# Side-chain swaps in an antibody Fv against a DUF1653 protein

This site on the DUF1653 domain-containing protein of Candidatus Chromulinivorax destructor posed a mixed chemical problem. Its strands and loops presented aromatic rings and aliphatic groups among lysines, arginines and an aspartate, so a binder had to cover nonpolar surface while accommodating the nearby charges. All structures and binding effects described here came from computation rather than measurement.

Target sequence: MKAGDTYQHYKGGMYEIIAPVAHHSEDLSEMVVYKALYHAPGFGDNSVWVRPRAMFKESVVIDGKNVLRFKKVGSLSNNTPFVTNVVDAYAQAYGKTK

Starting Fv: VH: EVQLVESGGGLVQPGGSLRLSCAASGYDIKEHAIHWVRQAPGKGLEWVGYNDLDIGIINYNEKFKGRFTISSDKSKNTAYLQMNSLRAEDTAVYYCSREGIYYAFDYWGQGTLVTVSS VL: DIQMTQSPSSLSASVGDRVTITCRASQAISNNLAWYQQKPGKAPKLLIYSASTLHTGVPSRFSGSGSGTDFTLTISSLQPEDFATYYCQELYSLPFTFGQGTKVEIK

Here is the predicted structure of the unmutated complex.
Amino acid sequence: MKAGDTYQHYKGGMYEIIAPVAHHSEDLSEMVVYKALYHAPGFGDNSVWVRPRAMFKESVVIDGKNVLRFKKVGSLSNNTPFVTNVVDAYAQAYGKTK
Amino acid sequence: EVQLVESGGGLVQPGGSLRLSCAASGYDIKEHAIHWVRQAPGKGLEWVGYNDLDIGIINYNEKFKGRFTISSDKSKNTAYLQMNSLRAEDTAVYYCSREGIYYAFDYWGQGTLVTVSS
Amino acid sequence: DIQMTQSPSSLSASVGDRVTITCRASQAISNNLAWYQQKPGKAPKLLIYSASTLHTGVPSRFSGSGSGTDFTLTISSLQPEDFATYYCQELYSLPFTFGQGTKVEIK
């Protein structure tokens, strides 16, 4: 799991990872910070969410089947040999385009 | 098999109160939110509100805010609609429905009739 | 609130006819639209989500199209069991709103 990876919730929603690990300042529990890639009713465009990392990665039983709560469906184009993919992902995430 | 069963409908006088139940089976209500929808006799569908136990939110159609309260009991896998200060125009069949893929309501109960009459 | 306007309010058609029902949103809703079928005395049943994706178990004679503000439900060859009222619903913003319904009667 890396920043910029895309995941799909079992209810269809698409999300981008902002931080694969964030630490809860009171108990050091690990959290994932992620951004909706759709217009979320009641929350608007590109809403930002946080949840415990273990819960993000867990499997759940949905309609009698074990499924991942969030399934990885893509990565930033950082699988190419070009290092600029990391810089471009950062610029895109923070609204700085080149 | 996913099932939703509403109960608690009946005849009530104006100004009265009624609590509806939506018992879910075949899935955990934390994983798919329950929405309340009503249909007055011979009329269309009207969204009332929902409770999402995964993210801990409740939202209402503003039309009902202050009179209707949505809650859930996870241990009973059951959602509730508390209706207060009932009026004649609240007469309807009340459905609960499950939020599925892309928010669409993929399972519905058979509904429970609420009649508000003197 | 988003207003959903269906057209027509009712129609009569024969078995085998192609039936088209339209739904117009008062603002753009992307493809965040569902179609439901409701038979008399029954709860609604999901037909289509995301404007054009057929829900599991729904016959292939049903199809949906459109995005933005204009949406269409089509029944390619009407069957006797398709006698029902059809509703569109926007799933873009709260409160979720339904069209007023289209009653399909079979002669």
């Amino acid at each position: 799991m890396k920043a910029g990876d895309t995941y799909q919730h079992y209810k269809g929603g698409m999300y981008e990872i902002i931080a694969p690990v964030a630490h809860h300042s009171e108990d050091l529990s690990e959290m994932v910070v992620y951004k909706a890639l759709y217009h979320a009713p009641g929350f608007g465009d590109n809403s930002v969410w946080v949840r415990p990392r273990a819960m993000f990665k867990e499997s759940v039983v949905i309609d009698g089947k074990n499924v991942l709560r969030f399934k990885k469906v893509g990565s930033l184009s950082n699988n190419t040999p070009f290092v600029t993919n990391v810089v471009d992902a950062y610029a895109q995430a923070y609204g700085k385009t080149k | 098999e996913v099932q939703l069963v509403e109960s608690g409908g009946g005849l009530v006088q104006p100004g009265g109160s009624l609590r509806l139940s939506c018992a879910a089976s075949g899935y955990d209500i934390k994983e798919h939110a329950i929405h309340w929808v009503r249909q007055a006799p011979g009329k269309g569908l009207e969204w009332v509100g929902y409770n999402d136990l995964d993210i801990g939110i409740i939202n209402y159609n503003e039309k009902f805010k202050g009179r209707f309260t949505i809650s859930s009991d996870k241990s009973k896998n059951t959602a509730y609609l508390q209706m207060n200060s009932l009026r004649a125009e609240d007469t309807a069949v009340y459905y609960c429905s499950r939020e599925g893929i892309y928010y669409a309501f993929d399972y519905w109960g058979q509904g429970t009739l609420v009649t508000v009459s003197s | 609130d988003i207003q959903m306007t269906q057209s027509p309010s009712s129609l009569s058609a024969s078995v085998g006819d192609r039936v088209t029902i339209t739904c117009r949103a008062s603002q753009a809703i992307s493809n965040n639209l569902a179609w439901y079928q409701q038979k008399p005395g029954k709860a609604p049943k999901l037909l289509i989500y995301s404007a054009s994706t057929l829900h599991t178990g729904v016959p292939s004679r049903f199809s949906g199209s459109g995005s933005g503000t204009d949406f269409t439900l089509t029944i390619s060859s009407l069957q006797p069991e398709d006698f029902a009222t059809y509703y569109c619903q926007e799933l873009y913003s709260l409160p979720f709103t339904f069209g007023q319904g289209t009653k399909v009667e079979i002669k």

HC and LC denote the binder's heavy and light chains, each numbered sequentially. Each step was made on the template, the best design up to that point.

## Step 1: HC Ile57 to Phe, HC Tyr102 to Trp

With Phe57 and Trp102, predicted affinity was much higher, and this design became the template. In CDR-H2, Phe57 rested against target Phe43 as isoleucine had, now pairing two aromatic residues.

In CDR-H3, Trp102 gave up tyrosine's hydrogen bonds to target Gln8 and the Gly12 backbone but kept the backbone-to-backbone bond with Lys11. Its packing spread from target Gly12 to include Gly13 and Tyr38. Glycines leave the backbone exposed, which may suit a broad indole ring, although neither swap could be credited alone.

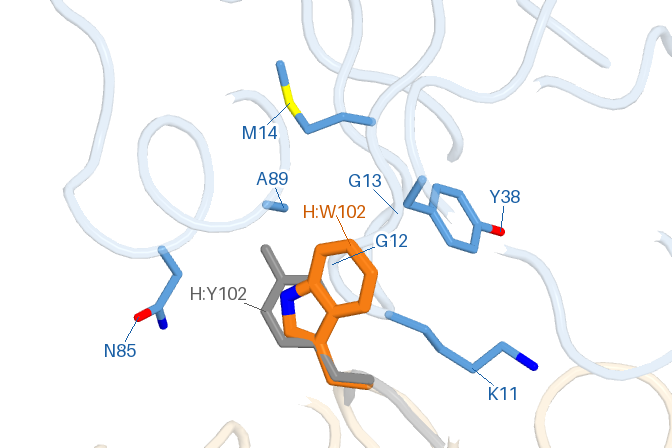
HC Tyr102 (gray) to Trp (orange), with target residues including Lys11, Gly12, Gly13 and Tyr38 in blue. Dashes in these pictures mark polar contacts in a single prediction; the description keeps to bonds found in a majority of the models.

## Step 2: HC Asp54 to Glu, HC Gly100 to Asn, LC Phe96 to Gly

These three swaps scored far below the template, and the complex could not be modelled reliably. Beforehand, HC Asp54 had formed a salt bridge with target Arg51, HC Gly100 had grazed target Lys11, and LC Phe96 had covered target Pro41. A longer acid, crowding at the glycine position or loss of the ring could each have been responsible.

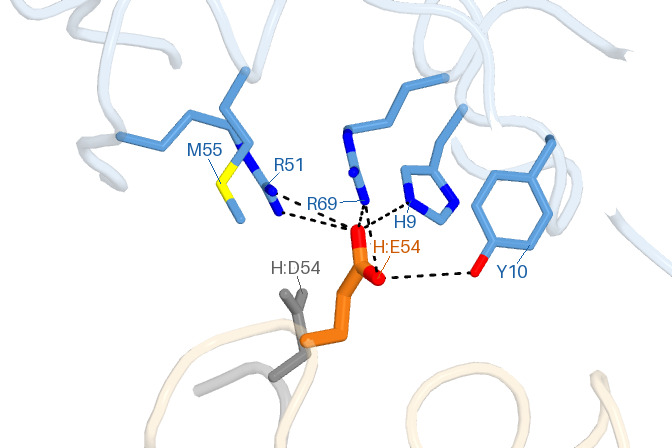
HC Asp54 to Glu, near target Tyr10, Arg51 and Arg69.

## Step 3: HC Asp54 to Glu, LC Thr53 to Tyr, LC Leu94 to Pro

Predicted binding was greatly reduced by this set, which gave no trustworthy binding geometry. In the template, LC Thr53 had no lasting target contact, while LC Leu94 lay against target Pro41 and Gly42. Proline may have distorted CDR-L3, or the extra methylene of HC Glu54 may have misplaced its charge relative to target Arg51.

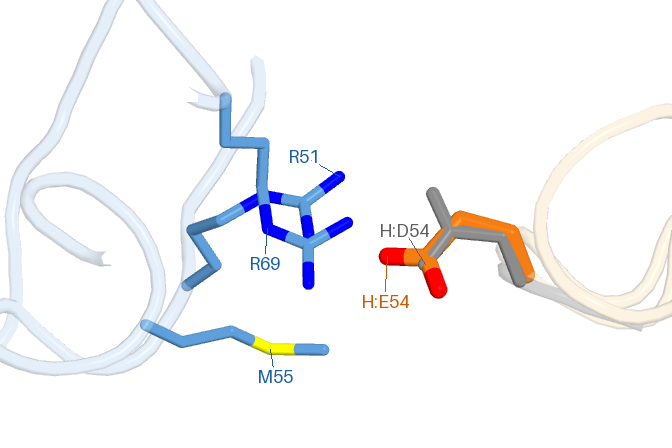
HC Asp54 to Glu, overlaid on the template complex beside target Arg51, Met55 and Arg69.

## Step 4: LC Asn31 to Ser, LC Tyr49 to Pro, LC Leu91 to Ile

This light-chain trio had much lower predicted affinity. LC positions 31 and 49 made no consistent target contact before or after, and position 91 still only brushed target Pro41. Elsewhere, HC Ile101 gained packing with target Tyr90, and HC Lys30 no longer sat near the like charge of target Arg69.

These contacts did not explain the loss. One possibility was that proline at framework position 49 disturbed the support for the binding loops.

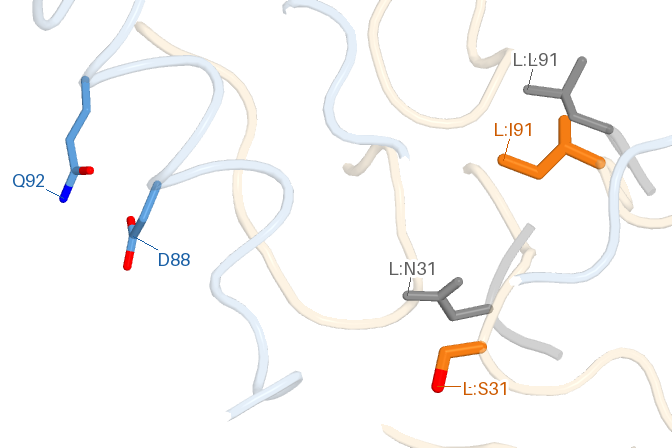
LC Asn31 to Ser and Leu91 to Ile, with target Asp88 and Gln92.

## Step 5: HC Asp54 to Glu, LC Asn31 to Tyr, LC Leu94 to Ser

The combination scored far below the template, and its placement on the target was uncertain. LC Asn31 had no stable contact to lose, but a small, polar Ser94 would probably cover target Pro41 and Gly42 less well than leucine. HC Glu54 again accompanied a large loss, suggesting that charge alone might not preserve the bridge to target Arg51.

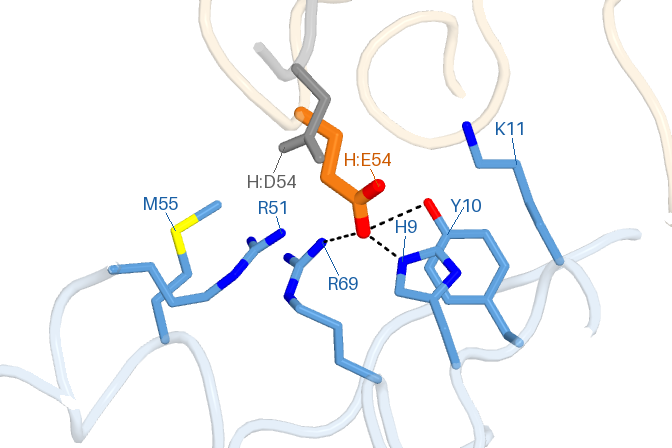
HC Asp54 to Glu, among target His9, Tyr10, Lys11, Arg51 and Arg69.

## Step 6: LC Leu91 to Thr

Threonine at LC 91 improved predicted binding and was carried into the template. Both the old and new side chains made only glancing contact with target Pro41, so the contacts offered no explanation. A smaller, polar residue may have fitted better within CDR-L3.

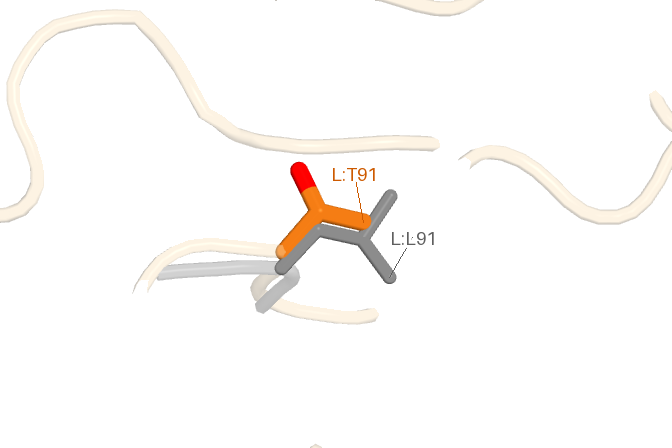
LC Leu91 to Thr, with no target residue near enough to draw.

## Step 7: HC Phe57 to Tyr

Predicted binding was essentially unchanged with Tyr57, and the template kept phenylalanine. Either ring lay against target Phe43, so the hydroxyl appeared to be tolerated. HC Trp102 also picked up contact with target Tyr94, to no clear benefit.

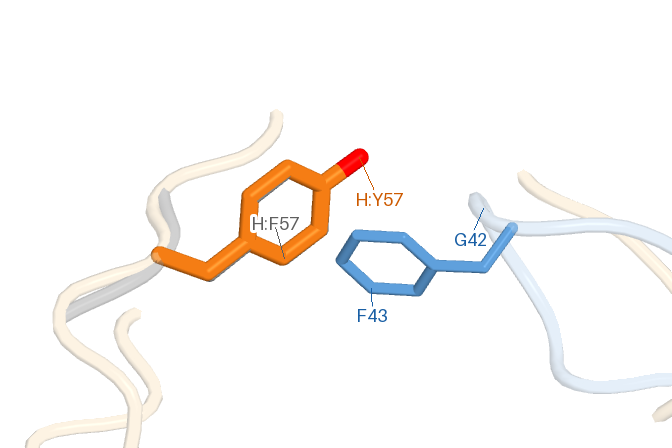
HC Phe57 to Tyr, beside target Gly42 and Phe43.

## Step 8: HC Arg98 to Asn

Asparagine at HC 98 left predicted affinity much lower. Arginine had reached from the base of CDR-H3 to form a salt bridge with target Asp63, whereas the short, neutral amide found no regular partner. New packing between HC Glu31 and target Val60 did not compensate. Because this swap stood alone, it gave good grounds to infer that the charge pair mattered.

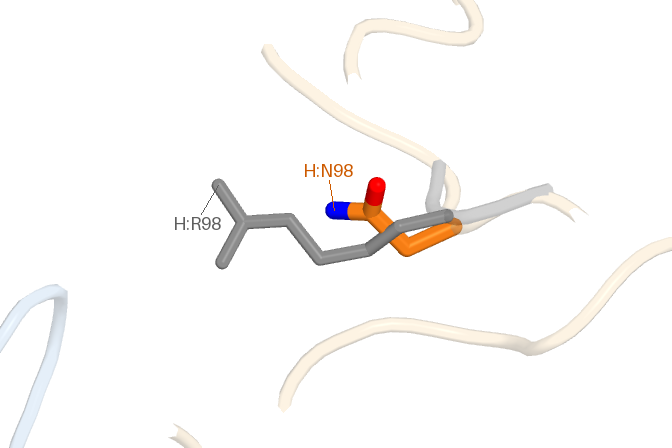
HC Arg98 to Asn, with no target residue within drawing range.

## Step 9: HC Arg98 to Gln, HC Gly100 to Ala

The Gln98 and Ala100 pair scored far below the template and yielded no dependable model of the complex. Glutamine is longer than asparagine but equally unable to form a salt bridge with target Asp63. Alanine may also have restricted the loop where glycine had skimmed target Lys11.

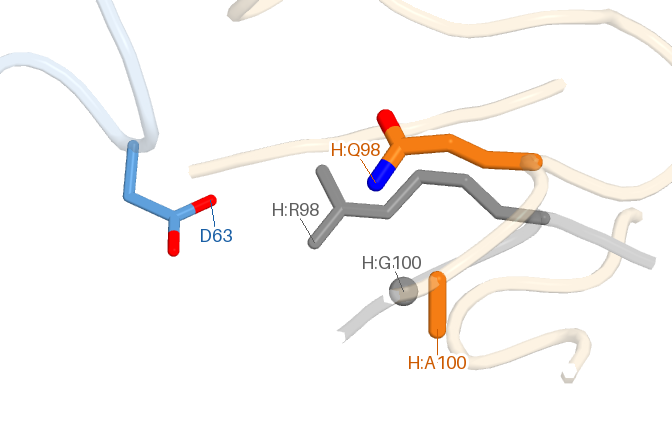
HC Arg98 to Gln and Gly100 to Ala, with target Asp63.

## Step 10: HC Ile101 to Gln, HC Trp102 to Ser, HC Tyr103 to Phe

Swapping these CDR-H3 neighbours sharply reduced predicted binding and left the bound arrangement unresolved. Ile101 had leaned on target Lys11, and Trp102 had covered target Gly12, Gly13 and Tyr38. Tyr103 had hydrogen-bonded to target Tyr38 while packing against it and Pro41. The swaps removed both nonpolar surface and the tyrosine hydroxyl, and their costs could not be separated.

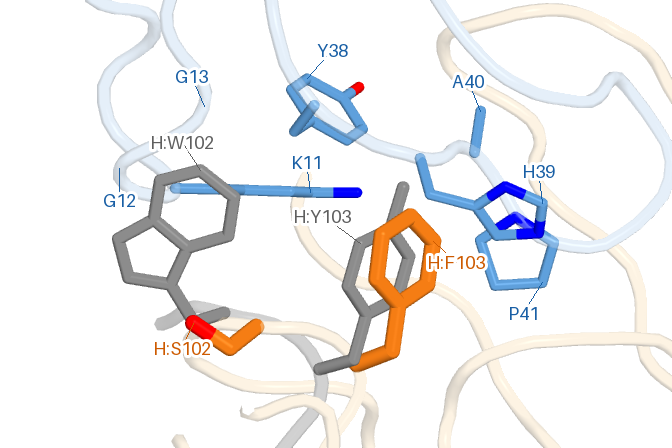
HC Trp102 to Ser and Tyr103 to Phe, near target Lys11, Gly12, Gly13, Tyr38 and Pro41.

## Step 11: LC Tyr92 to Glu, LC Phe96 to Tyr

Predicted affinity was far lower with Glu92 and Tyr96. Position 92 still lay against target His39, now with a backbone hydrogen bond in place of tyrosine's bond, and position 96 still met target Pro41. Such similar contacts left the drop largely unexplained. Shielding a new carboxylate or hydroxyl from water may have been costly.

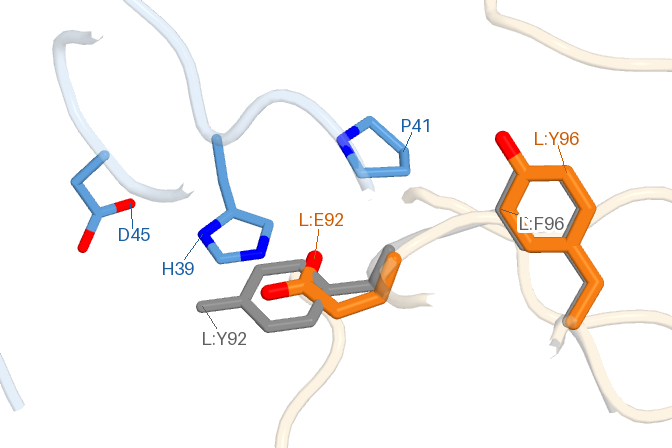
LC Tyr92 to Glu and Phe96 to Tyr, with target His39, Pro41 and Asp45.

## Step 12: LC His55 to Gln

The Gln55 variant scored about level with the template and was not kept. Neither residue at this CDR-L2 position engaged the target steadily, consistent with the neutral result.

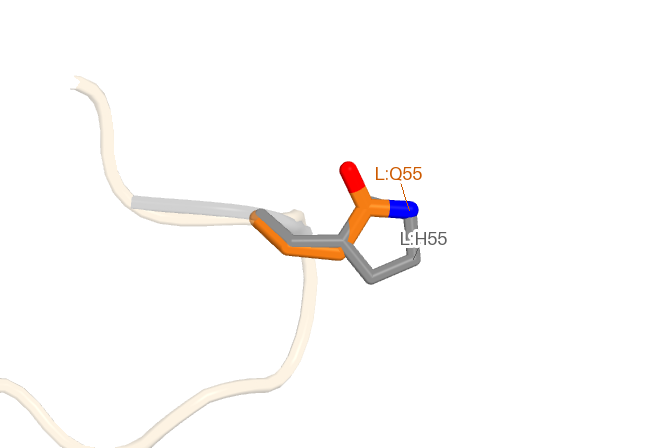
LC His55 to Gln, with no target residue close enough to show.

## Step 13: HC Tyr27 to Trp, LC Tyr92 to Phe, LC Phe96 to Glu

Together these swaps greatly reduced predicted binding, and no convincing complex emerged. HC Tyr27 had only just reached target Asp63. LC Phe92 lacked the hydroxyl that may have bonded to target His39, and LC Glu96 put a charge where a ring had met target Pro41. That last mismatch was a plausible cause, though it was not isolated.

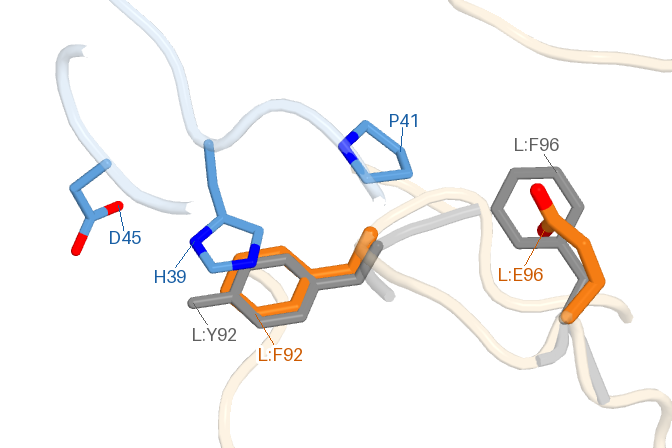
LC Tyr92 to Phe and Phe96 to Glu, overlaid on the template complex near target His39, Pro41 and Asp45.

## Step 14: HC Asp54 to Glu, HC Phe57 to Trp, LC Tyr92 to Pro

This variant scored far below the template and could not be positioned with confidence. The swaps affected the partners of target Arg51, Phe43 and His39, respectively. Besides the longer acid, tryptophan may have been too bulky, and proline both removed an aromatic ring and constrained the CDR-L3 backbone.

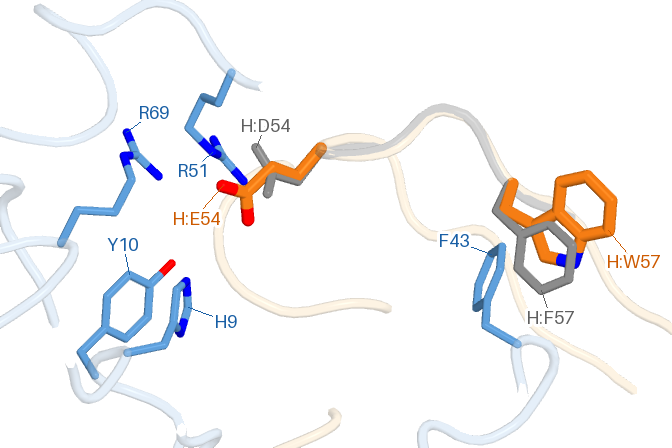
HC Asp54 to Glu and Phe57 to Trp, overlaid on the template complex beside target Phe43, Arg51 and Arg69.

## Step 15: HC Glu31 to Leu, HC Phe57 to Tyr, LC Tyr92 to Trp

Predicted affinity was higher with these three swaps, and all entered the template. In CDR-H1, Leu31 lost glutamate's salt bridge to target Arg69 and its side-chain hydrogen bond to Tyr10. It kept the backbone bond to target Tyr10 and extended its packing from Ile62 to Tyr10 and Val60, a nonpolar patch suited to leucine.

HC Tyr57, neutral on its own earlier, stayed against target Phe43. LC Trp92 packed with target His39 and made a backbone hydrogen bond to it. Elsewhere, target Lys96 gained packing from HC Trp102 and a hydrogen bond from LC Asn32, and LC Ser30 bonded to the target Gly95 backbone. HC His32 lost contact with target Ile62. The gain could not be assigned to any one swap.

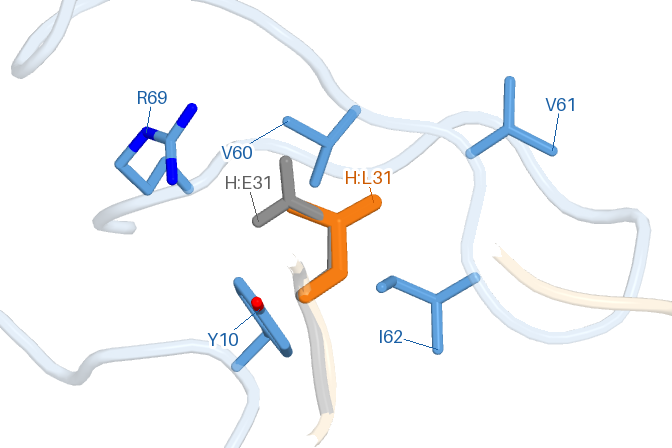
HC Glu31 to Leu, with target Tyr10, Val60, Ile62 and Arg69.

## The accumulated swaps

The step 15 design was the best overall, scoring far above the start with a confidently predicted interface. It carried HC Leu31, Tyr57 and Trp102, together with LC Thr91 and Trp92.

Final Fv: VH: EVQLVESGGGLVQPGGSLRLSCAASGYDIKLHAIHWVRQAPGKGLEWVGYNDLDIGYINYNEKFKGRFTISSDKSKNTAYLQMNSLRAEDTAVYYCSREGIWYAFDYWGQGTLVTVSS VL: DIQMTQSPSSLSASVGDRVTITCRASQAISNNLAWYQQKPGKAPKLLIYSASTLHTGVPSRFSGSGSGTDFTLTISSLQPEDFATYYCQETWSLPFTFGQGTKVEIK

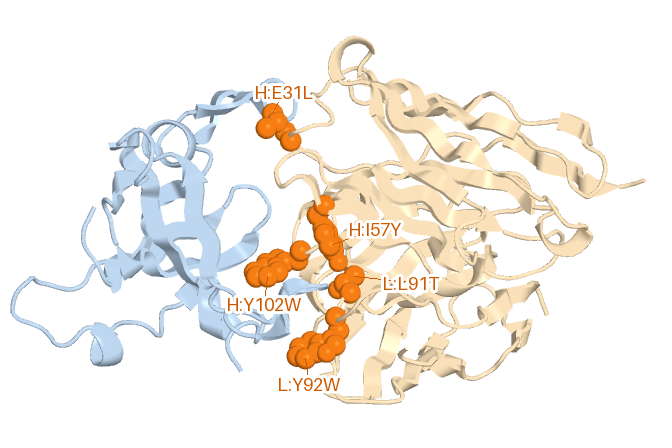
The final complex, with the target pale blue, the binder pale orange and side chains changed from the start as orange spheres.

## What this target wants

The predictions favored broad nonpolar contact alongside well-placed charge pairs. The clearest preference was for a long, positive side chain, HC Arg98, opposite target Asp63. The best design also kept the short acid HC Asp54 against target Arg51 and Arg69, and HC Glu99, never varied, against target Lys11.

For packing, the favored combination placed HC Trp102 over target Gly12 and Gly13, flanked by HC Ile101 and Tyr103. It had leucine at HC 31 on the target's Tyr10, Val60 and Ile62 patch, while either Phe or Tyr served at HC 57 beside target Phe43. An aromatic at LC 92 met target His39, and nonpolar LC Leu94 and Phe96 covered target Pro41. Threonine was preferred to leucine at LC 91 despite little contact.

The predictions argued most directly against neutralizing HC 98. On evidence from combined swaps only, they also discouraged lengthening HC Asp54, replacing HC Gly100, stripping bulk from CDR-H3, putting acids at LC 92 or 96, and introducing proline at LC 49, 92 or 94.